Nanobody variants against a general stress protein from Bacillales

The target was a general stress protein from Bacillales: MKEIKSIEDWESVVEQSNEESVFLLKHSSTCPVSAAGYHAFEKFETDIPKYYLVVQASRPLSNEVASDLGIRHESPQLFLLKDGKAVWNASHYSISNSKIKLAVEANG

The starting nanobody, numbered sequentially rather than by an antibody scheme: QLQLVESGGGLVQAGGSMRLSCAASGTIRKMTIGWHRQAPGKQRELVAKILFSYTKYDDSVKGRFTISRDNTKNTVYLQMNSLKVEDTAVYYCAAWPLSDPGPEYWGQGTQVTVSS

Predicted structure:
């Protein structure tokens, strides 16, 4: 998984989503639920590129993502991006191997 | 409310070049901008689109057309080279936000006529 930290990184991820689906995780560094979601997502085997941001380290970026996607901020929060938009998202305990697998099968 | 105005169309000889402009009434930085065209009796089709630095072209125009943008002027350009009679159409500029599935704002269109 690759960390993004800047608005420019986010714009590149959006550009890439026009060529192939990509994942973006909003991770909270101080939250056990987020740590569990992070590890579940990290271990999920897929060819889909995986990105994450750390909310506490990149709050302007986190706010920009919510604004650009039109989806209320939550943490942890996982997006599946395609063509510049979130075609699926999940938050908190919904970030699980089984739900990620279903999302890839439905959108992927 | 974003308004789009196309300009630069007209009559051009086959093999010639023409540059279309699309001036926006507001910022287009976080928008996808597309040039579409509609030939007589045909459906409107996407010709080229641009989002940030990402560009995509219809196969019929690859290598001949170039889309570009100037965010400081809120303007998008379509440079059309090696024009063919088949490129004759009304060309429309369209814009949509990142979160939208497709065009939300449209210009009035500009006629491009390529003569043999």
């Amino acid at each position: 998984m690759k960390e993004i930290k800047s608005i420019e990184d986010w714009e590149s991820v959006v550009e890439q989503s026009n060529e192939e689906s990509v994942f973006l995780l909003k991770h909270s560094s101080t939250c056990p639920v987020s740590a569990a979601g992070y590890h579940a997502f990290e271990k999920f085997e897929t060819d889909i590129p995986k990105y994450y941001l750390v909310v506490q380290a990149s709050r302007p970026l986190s706010n920009e993502v919510a604004s650009d996607l039109g989806i209320r901020h939550e943490s942890p929060q996982l997006f599946l991006l395609k063509d510049g938009k979130a075609v699926w998202n999940a938050s908190h305990y919904s970030i699980s191997n089984s739900k990620i697998k279903l999302a890839v099968e439905a959108n992927g | 409310q974003l308004q789009l105005v196309e300009s630069g169309g007209g009559l051009v000889q086959a093999g010639g070049s023409m540059r279309l402009s699309c001036a926006a009434s507001g910022t287009i930085r976080k928008m996808t901008i597309g040039w579409h065209r509609q030939a007589p009796g045909k459906q409107r089709e996407l010709v080229a689109k641009i989002l940030f630095s990402y560009t995509k072209y219809d196969d019929s125009v690859k290598g001949r057309f170039t889309i570009s943008r100037d965010n400081t002027k809120n303007t998008v350009y379509l440079q059309m080279n090696s024009l063919k009679v088949e490129d004759t159409a009304v060309y429309y500029c369209a814009a949509w936000p990142l979160s939208d599935p497709g065009p939300e704002y449209w210009g009035q269109g500009t006629q491009v006529t390529v003569s043999s």

All structures and binding effects described here were computed, and none was measured.

The first variant changed L to H at position 51 and Y to L at position 54, both in the binder's CDR2. L51 had only grazed the target's V14, E15 and N18, while Y54 had rested against the target's E15, N18 and E19. Together, the edits were predicted to strongly disfavor complex formation, and they were dropped. The variant could not be placed reliably on the target. Losing the broad tyrosine ring or putting a polar ring at position 51 could each have been responsible, and this variant did not separate them.

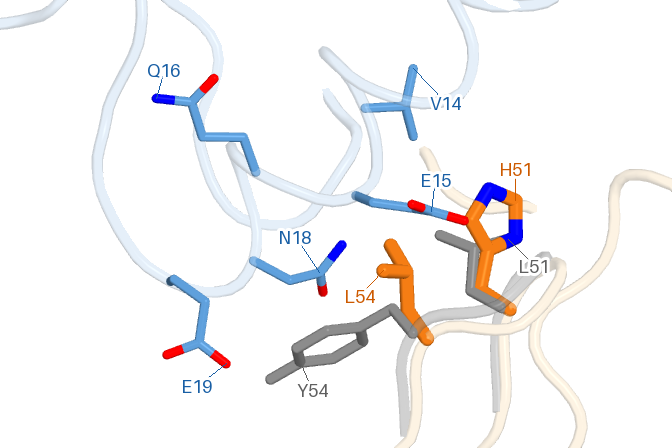
L to H at position 51 and Y to L at position 54 are laid onto the earlier design's pose, with old side chains in gray, new ones in orange and the target's V14, E15, Q16, N18 and E19 in blue. In every panel, a dashed line is a polar contact in that particular model; the text goes by what most predictions agree on, which may be fewer bonds.

The next variant changed F to A at position 52 in CDR2, where the phenyl ring had lain against the target's E11, V14 and E15. The predicted outcome was a large loss of affinity relative to the starting design, so F52 stayed. No dependable binding arrangement emerged. A phenyl ring can cover a valine and the nonpolar stems of neighboring glutamates on a helix, and alanine's methyl group probably left that surface bare.

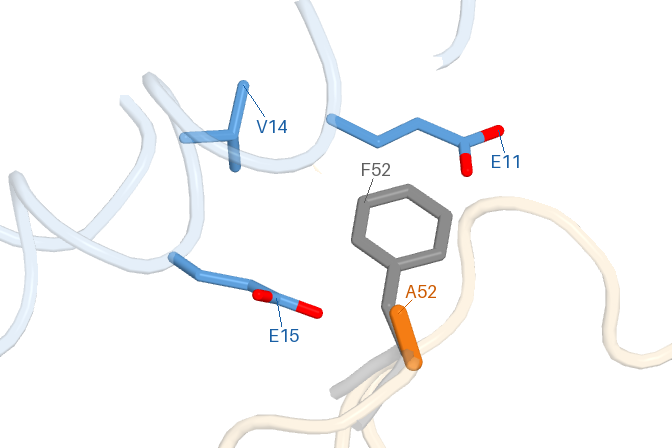
F to A at position 52 is overlaid on the earlier design's pose beside the target's E11, V14 and E15.

In CDR1, a variant changed K to Y at position 30. The lysine had formed salt bridges with the target's E64 and D68. The substitution sharply reduced predicted affinity and was not kept. The binder's placement became uncertain. Tyrosine carries no positive charge, so the likely cause was the loss of ion pairing with this acidic stretch of helix.

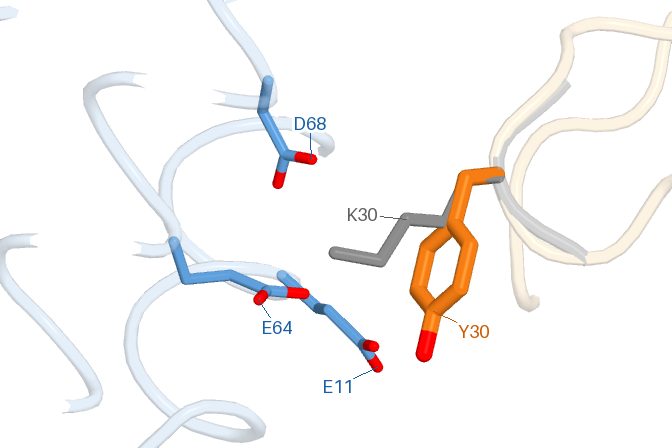
K to Y at position 30 is set onto the earlier design's pose near the target's E11, E64 and D68.

Another variant changed F to L at position 52, replacing the ring that covered the target's E11, V14 and E15. With this edit the complex was expected to be less stable, and the starting design remained the best design so far. The modelled complex was too uncertain to read contacts from. The penalty was smaller than with alanine, which suggested that leucine's nonpolar bulk replaced part of what the flat ring provided.

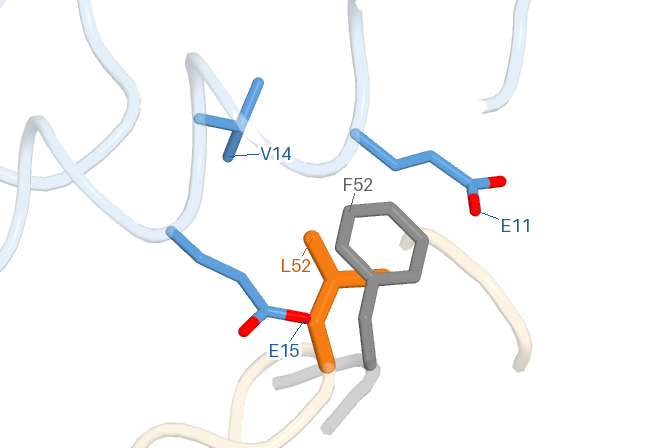
F to L at position 52 is shown with the target's E11, V14 and E15.

In CDR3, a variant changed G to D at position 102, where the glycine had made no consistent contact with the target. The edit was predicted to leave complex formation essentially unaffected, and it was not carried forward. The aspartate did not engage the target either. Its negative charge presumably sat too far from the acidic binding site to matter.

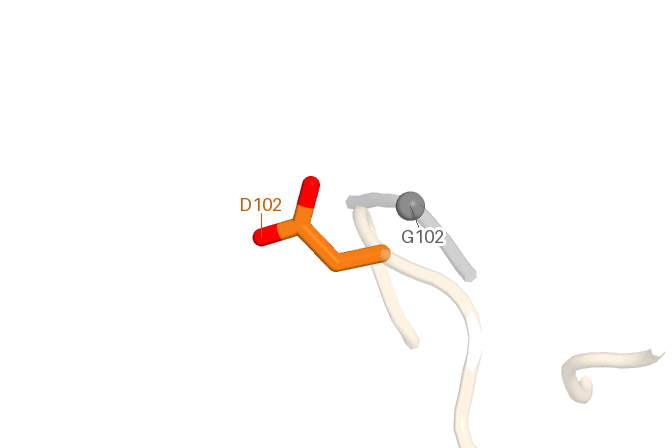
G to D at position 102 is shown, with no target residue near enough to draw.

The following variant combined K to N at position 30 with Y to V at position 54. The binder's K30 had paired with the target's E64 and D68, and its Y54 had lain along the target's E15, N18 and E19. The prediction was a large loss of affinity, and both edits were discarded. No trustworthy complex was obtained. Asparagine cannot form salt bridges and valine has far less reach than tyrosine, so either or both could have contributed.

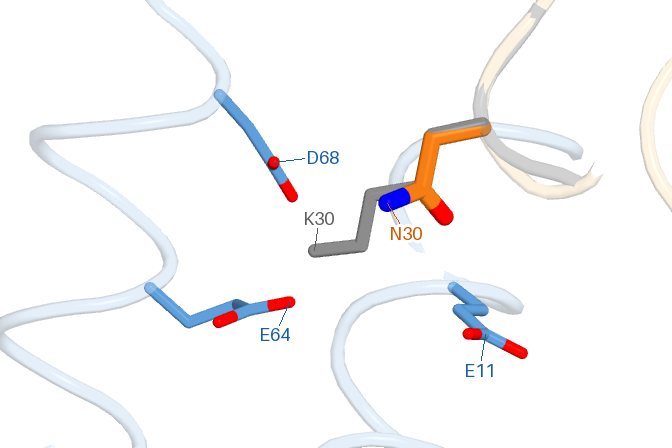
K to N at position 30 is superimposed on the earlier design's pose with the target's E11, E64 and D68.

A single edit then changed Y to H at position 54, exchanging the ring that rested on the target's E15, N18 and E19. This substitution reduced computed affinity, and Y54 was retained. The variant's position on the target was unresolved. Histidine is aromatic but smaller and more polar, so the site appeared to prefer tyrosine's larger surface or the reach of its hydroxyl.

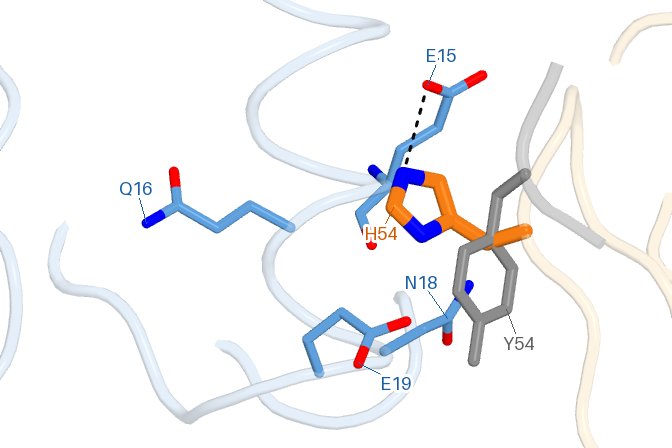
Y to H at position 54 appears beside the target's E15, Q16, N18 and E19.

The next variant changed P to F at position 97 in CDR3. The proline had no lasting contact with the target. Once the binder carried this edit, the complex was predicted to be more stable, and the variant became the best design so far. F97 had no lasting contact either, so the contacts did not explain the gain. Replacing a proline can alter a loop's shape, but such an indirect effect was only a possibility.

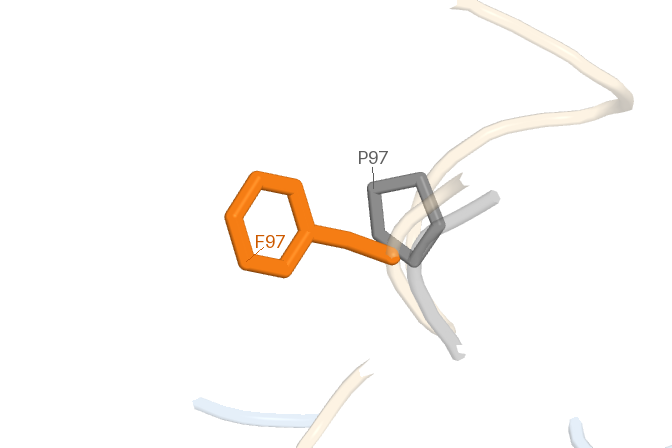
P to F at position 97 is shown, with no target residue within drawing range.

With F97 in place, a variant changed L to Y at position 51, where the leucine had brushed the target's V14, E15 and N18. The edit was predicted to disfavor complex formation heavily and was dropped. No reliable bound structure was found. Although the leucine contributed little direct contact, its position may have had no room for a bulky ring with a polar group. That would also fit the earlier variant containing H51.

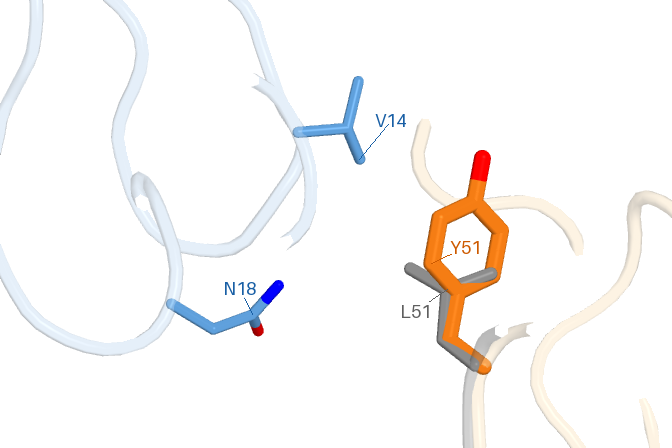
L to Y at position 51 is laid onto the earlier design's pose next to the target's V14 and N18.

Another variant changed K to R at position 30. The lysine had made salt bridges to the target's E64 and D68 and leaned against D68. The predicted outcome was a gain of affinity, and R30 joined F97 in the best design so far. The arginine kept those salt bridges, added one to the target's E11, and lay against E11 and E64. Its longer side chain and broad guanidinium group probably let it span acidic residues that lysine could not reach at once. This fitted the predicted losses in the variants with uncharged tyrosine or asparagine here.

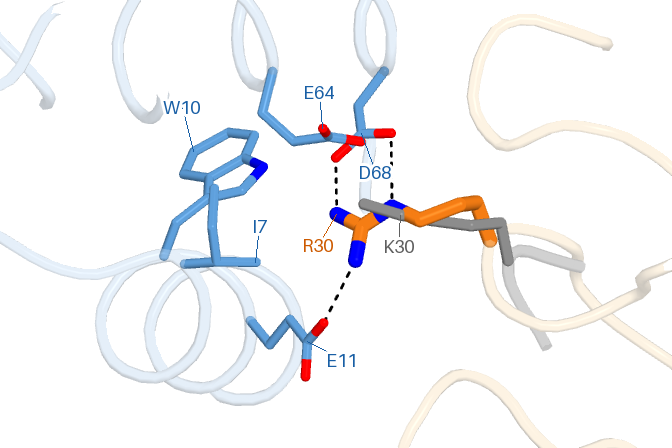
K to R at position 30 is shown among the target's I7, W10, E11, E64 and D68.

The following variant changed L to I at position 51, where the leucine had been in marginal contact with the target's V14, E15 and N18. The substitution enhanced predicted affinity and was carried forward. I51 touched the same residues just as lightly. Elsewhere, the binder's K49 gained a hydrogen bond to the target's N18, and its R30 no longer lay closely against the target's E11. A compact, beta-branched aliphatic residue may have supported CDR2 better than leucine or a ring, though its own contacts did not account for the gain.

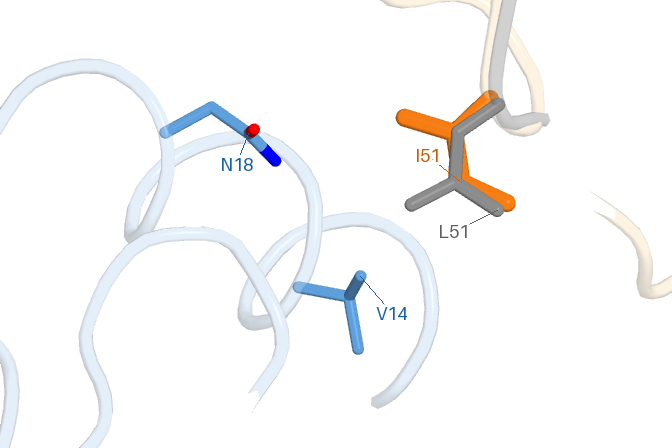
L to I at position 51 appears with the target's V14 and N18.

A variant then paired T to Y at position 32 in CDR1 with S to R at position 99 in CDR3. T32 had no persistent contact with the target, and S99 had shared a backbone-to-backbone hydrogen bond with the target's D68. With both edits the complex was expected to be more stable, making this the best design so far. Y32 lay against the target's N18 and hydrogen bonded to it and to the backbone of D83 and G84. R99 kept the backbone bond to D68, added a hydrogen bond to the backbone of the target's S67, and rested along L69 and G70.

Meanwhile, hydrogen bonds were lost between the binder's K49 and the target's N18, and between the binder's D100 backbone and the target's K85. The longer side chains likely outweighed those losses by reaching exposed backbone in and beside the target's loops. Neither edit was tested alone, so the credit belonged to the pair.

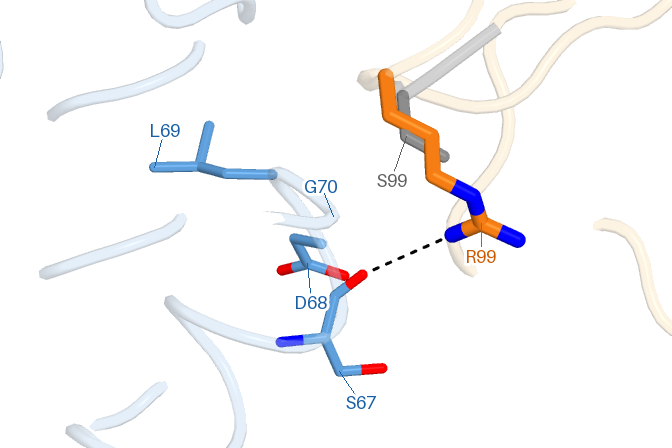
S to R at position 99 is shown alongside the target's S67, D68, L69 and G70.

The next variant changed K to N at position 56 in CDR2, where the lysine had just reached the target's N18. Complex formation was predicted to be about as favorable as before, and K56 stayed. The asparagine made a glancing contact with the target's E19 instead. A salt bridge between the binder's R29 and the target's E11, present in the starting design, also reappeared. Position 56 was probably too peripheral for this exchange to matter.

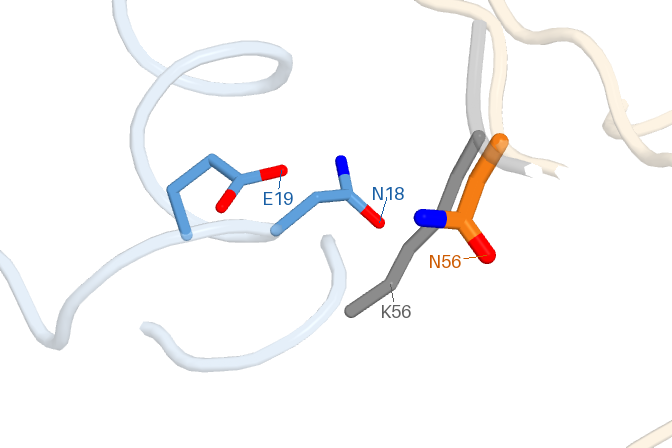
K to N at position 56 is shown near the target's N18 and E19.

Another variant changed F to Y at position 52, adding a hydroxyl to the ring that sat on the target's E11, V14 and E15. The computed outcome was a loss of affinity, so the edit was not kept. Y52 covered the same residues. The binder also gained the salt bridge from R29 to the target's E11, a hydrogen bond from K49 to the target's N18, and one from the Y54 backbone to the target's E15. These added contacts did not explain the loss. One possibility was that partly burying the hydroxyl cost more than they returned.

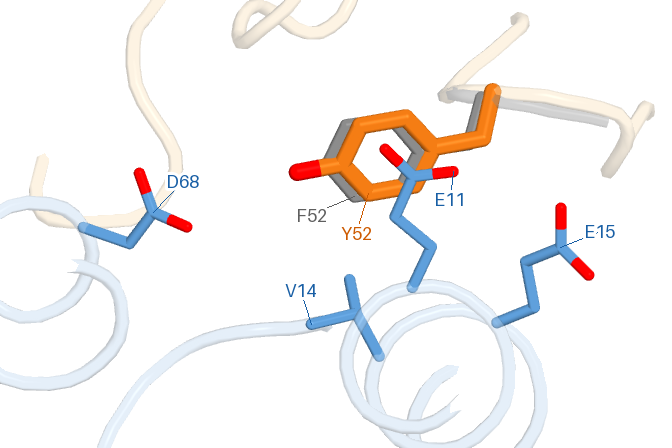
F to Y at position 52 appears with the target's E11, V14, E15 and D68.

In CDR3, a variant changed L to F at position 98. The leucine had nestled against the target's V14, D68 and G84. The substitution lowered modelled affinity, and L98 was retained. F98 touched the same residues, and the binder's R29 again paired with the target's E11. However, the binder's Y32 lost its hydrogen bond to the backbone of the target's G84, and its R99 lost contact with the target's G70. The larger ring seemed to have crowded its neighbors out of their preferred positions.

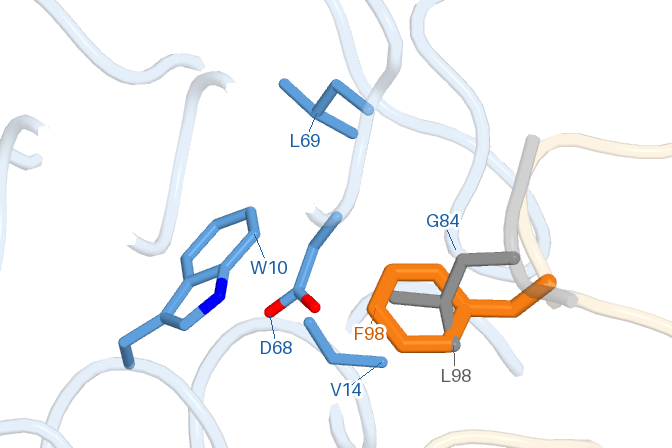
L to F at position 98 is shown among the target's W10, V14, D68, L69 and G84.

A further variant changed F to V at position 52, where the ring had covered the target's E11, V14 and E15. With valine there, the complex was predicted to be much less stable, and the edit was discarded. The binder could not be positioned with any certainty. Like alanine, valine was probably too short to cover this part of the helix, despite being nonpolar.

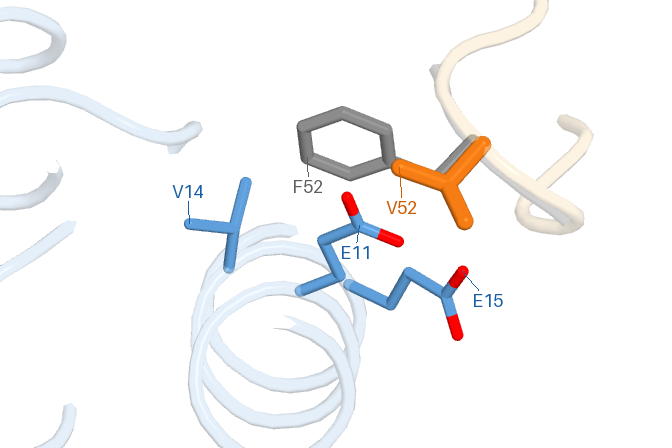
F to V at position 52 is overlaid on the earlier design's pose with the target's E11, V14 and E15.

The best design overall carried K to R at position 30, T to Y at position 32, L to I at position 51, P to F at position 97 and S to R at position 99. It was predicted to bind far better than the starting design, and its interface was modelled with confidence.

Its sequence was: QLQLVESGGGLVQAGGSMRLSCAASGTIRRMYIGWHRQAPGKQRELVAKIIFSYTKYDDSVKGRFTISRDNTKNTVYLQMNSLKVEDTAVYYCAAWFLRDPGPEYWGQGTQVTVSS

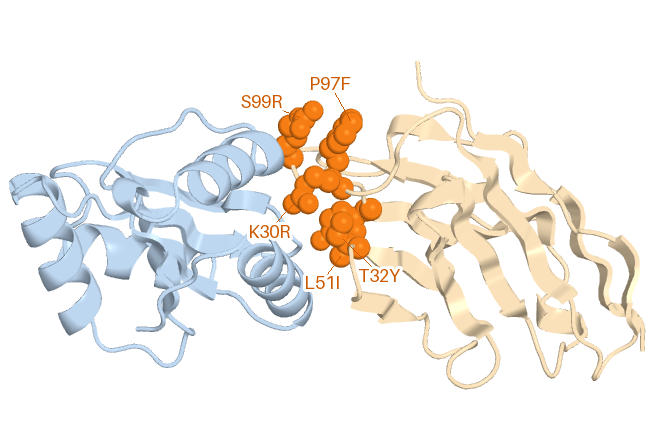
The whole final complex is shown with the target in pale blue, the binder in pale orange and the side chains that differ from the start as orange spheres.

Against this target, the predictions favored positive charge at the acidic cluster and closely fitted side chains beside it. Binder position 30 did best with arginine, bridging the target's E11, E64 and D68. Position 52 preferred phenylalanine's nonpolar ring over the target's E11, V14 and E15, with the binder's S53 backbone hydrogen bonding to E15. Position 54 preferred tyrosine, which lay along the target's E15, N18 and E19 and hydrogen bonded to E19 in the final design. Leucine suited position 98, against the target's V14, D68 and G84. The binder's Y32 and R99 were favored as a pair that reached the target's backbone, while I51 and F97 helped with little or no direct contact.

The predictions argued against removing the charge at binder position 30, shrinking the side chain at 52 or 54, adding a hydroxyl at 52, or placing a bulky ring at 51 or 98. Extra hydrogen bonds and salt bridges did not by themselves mean higher predicted affinity.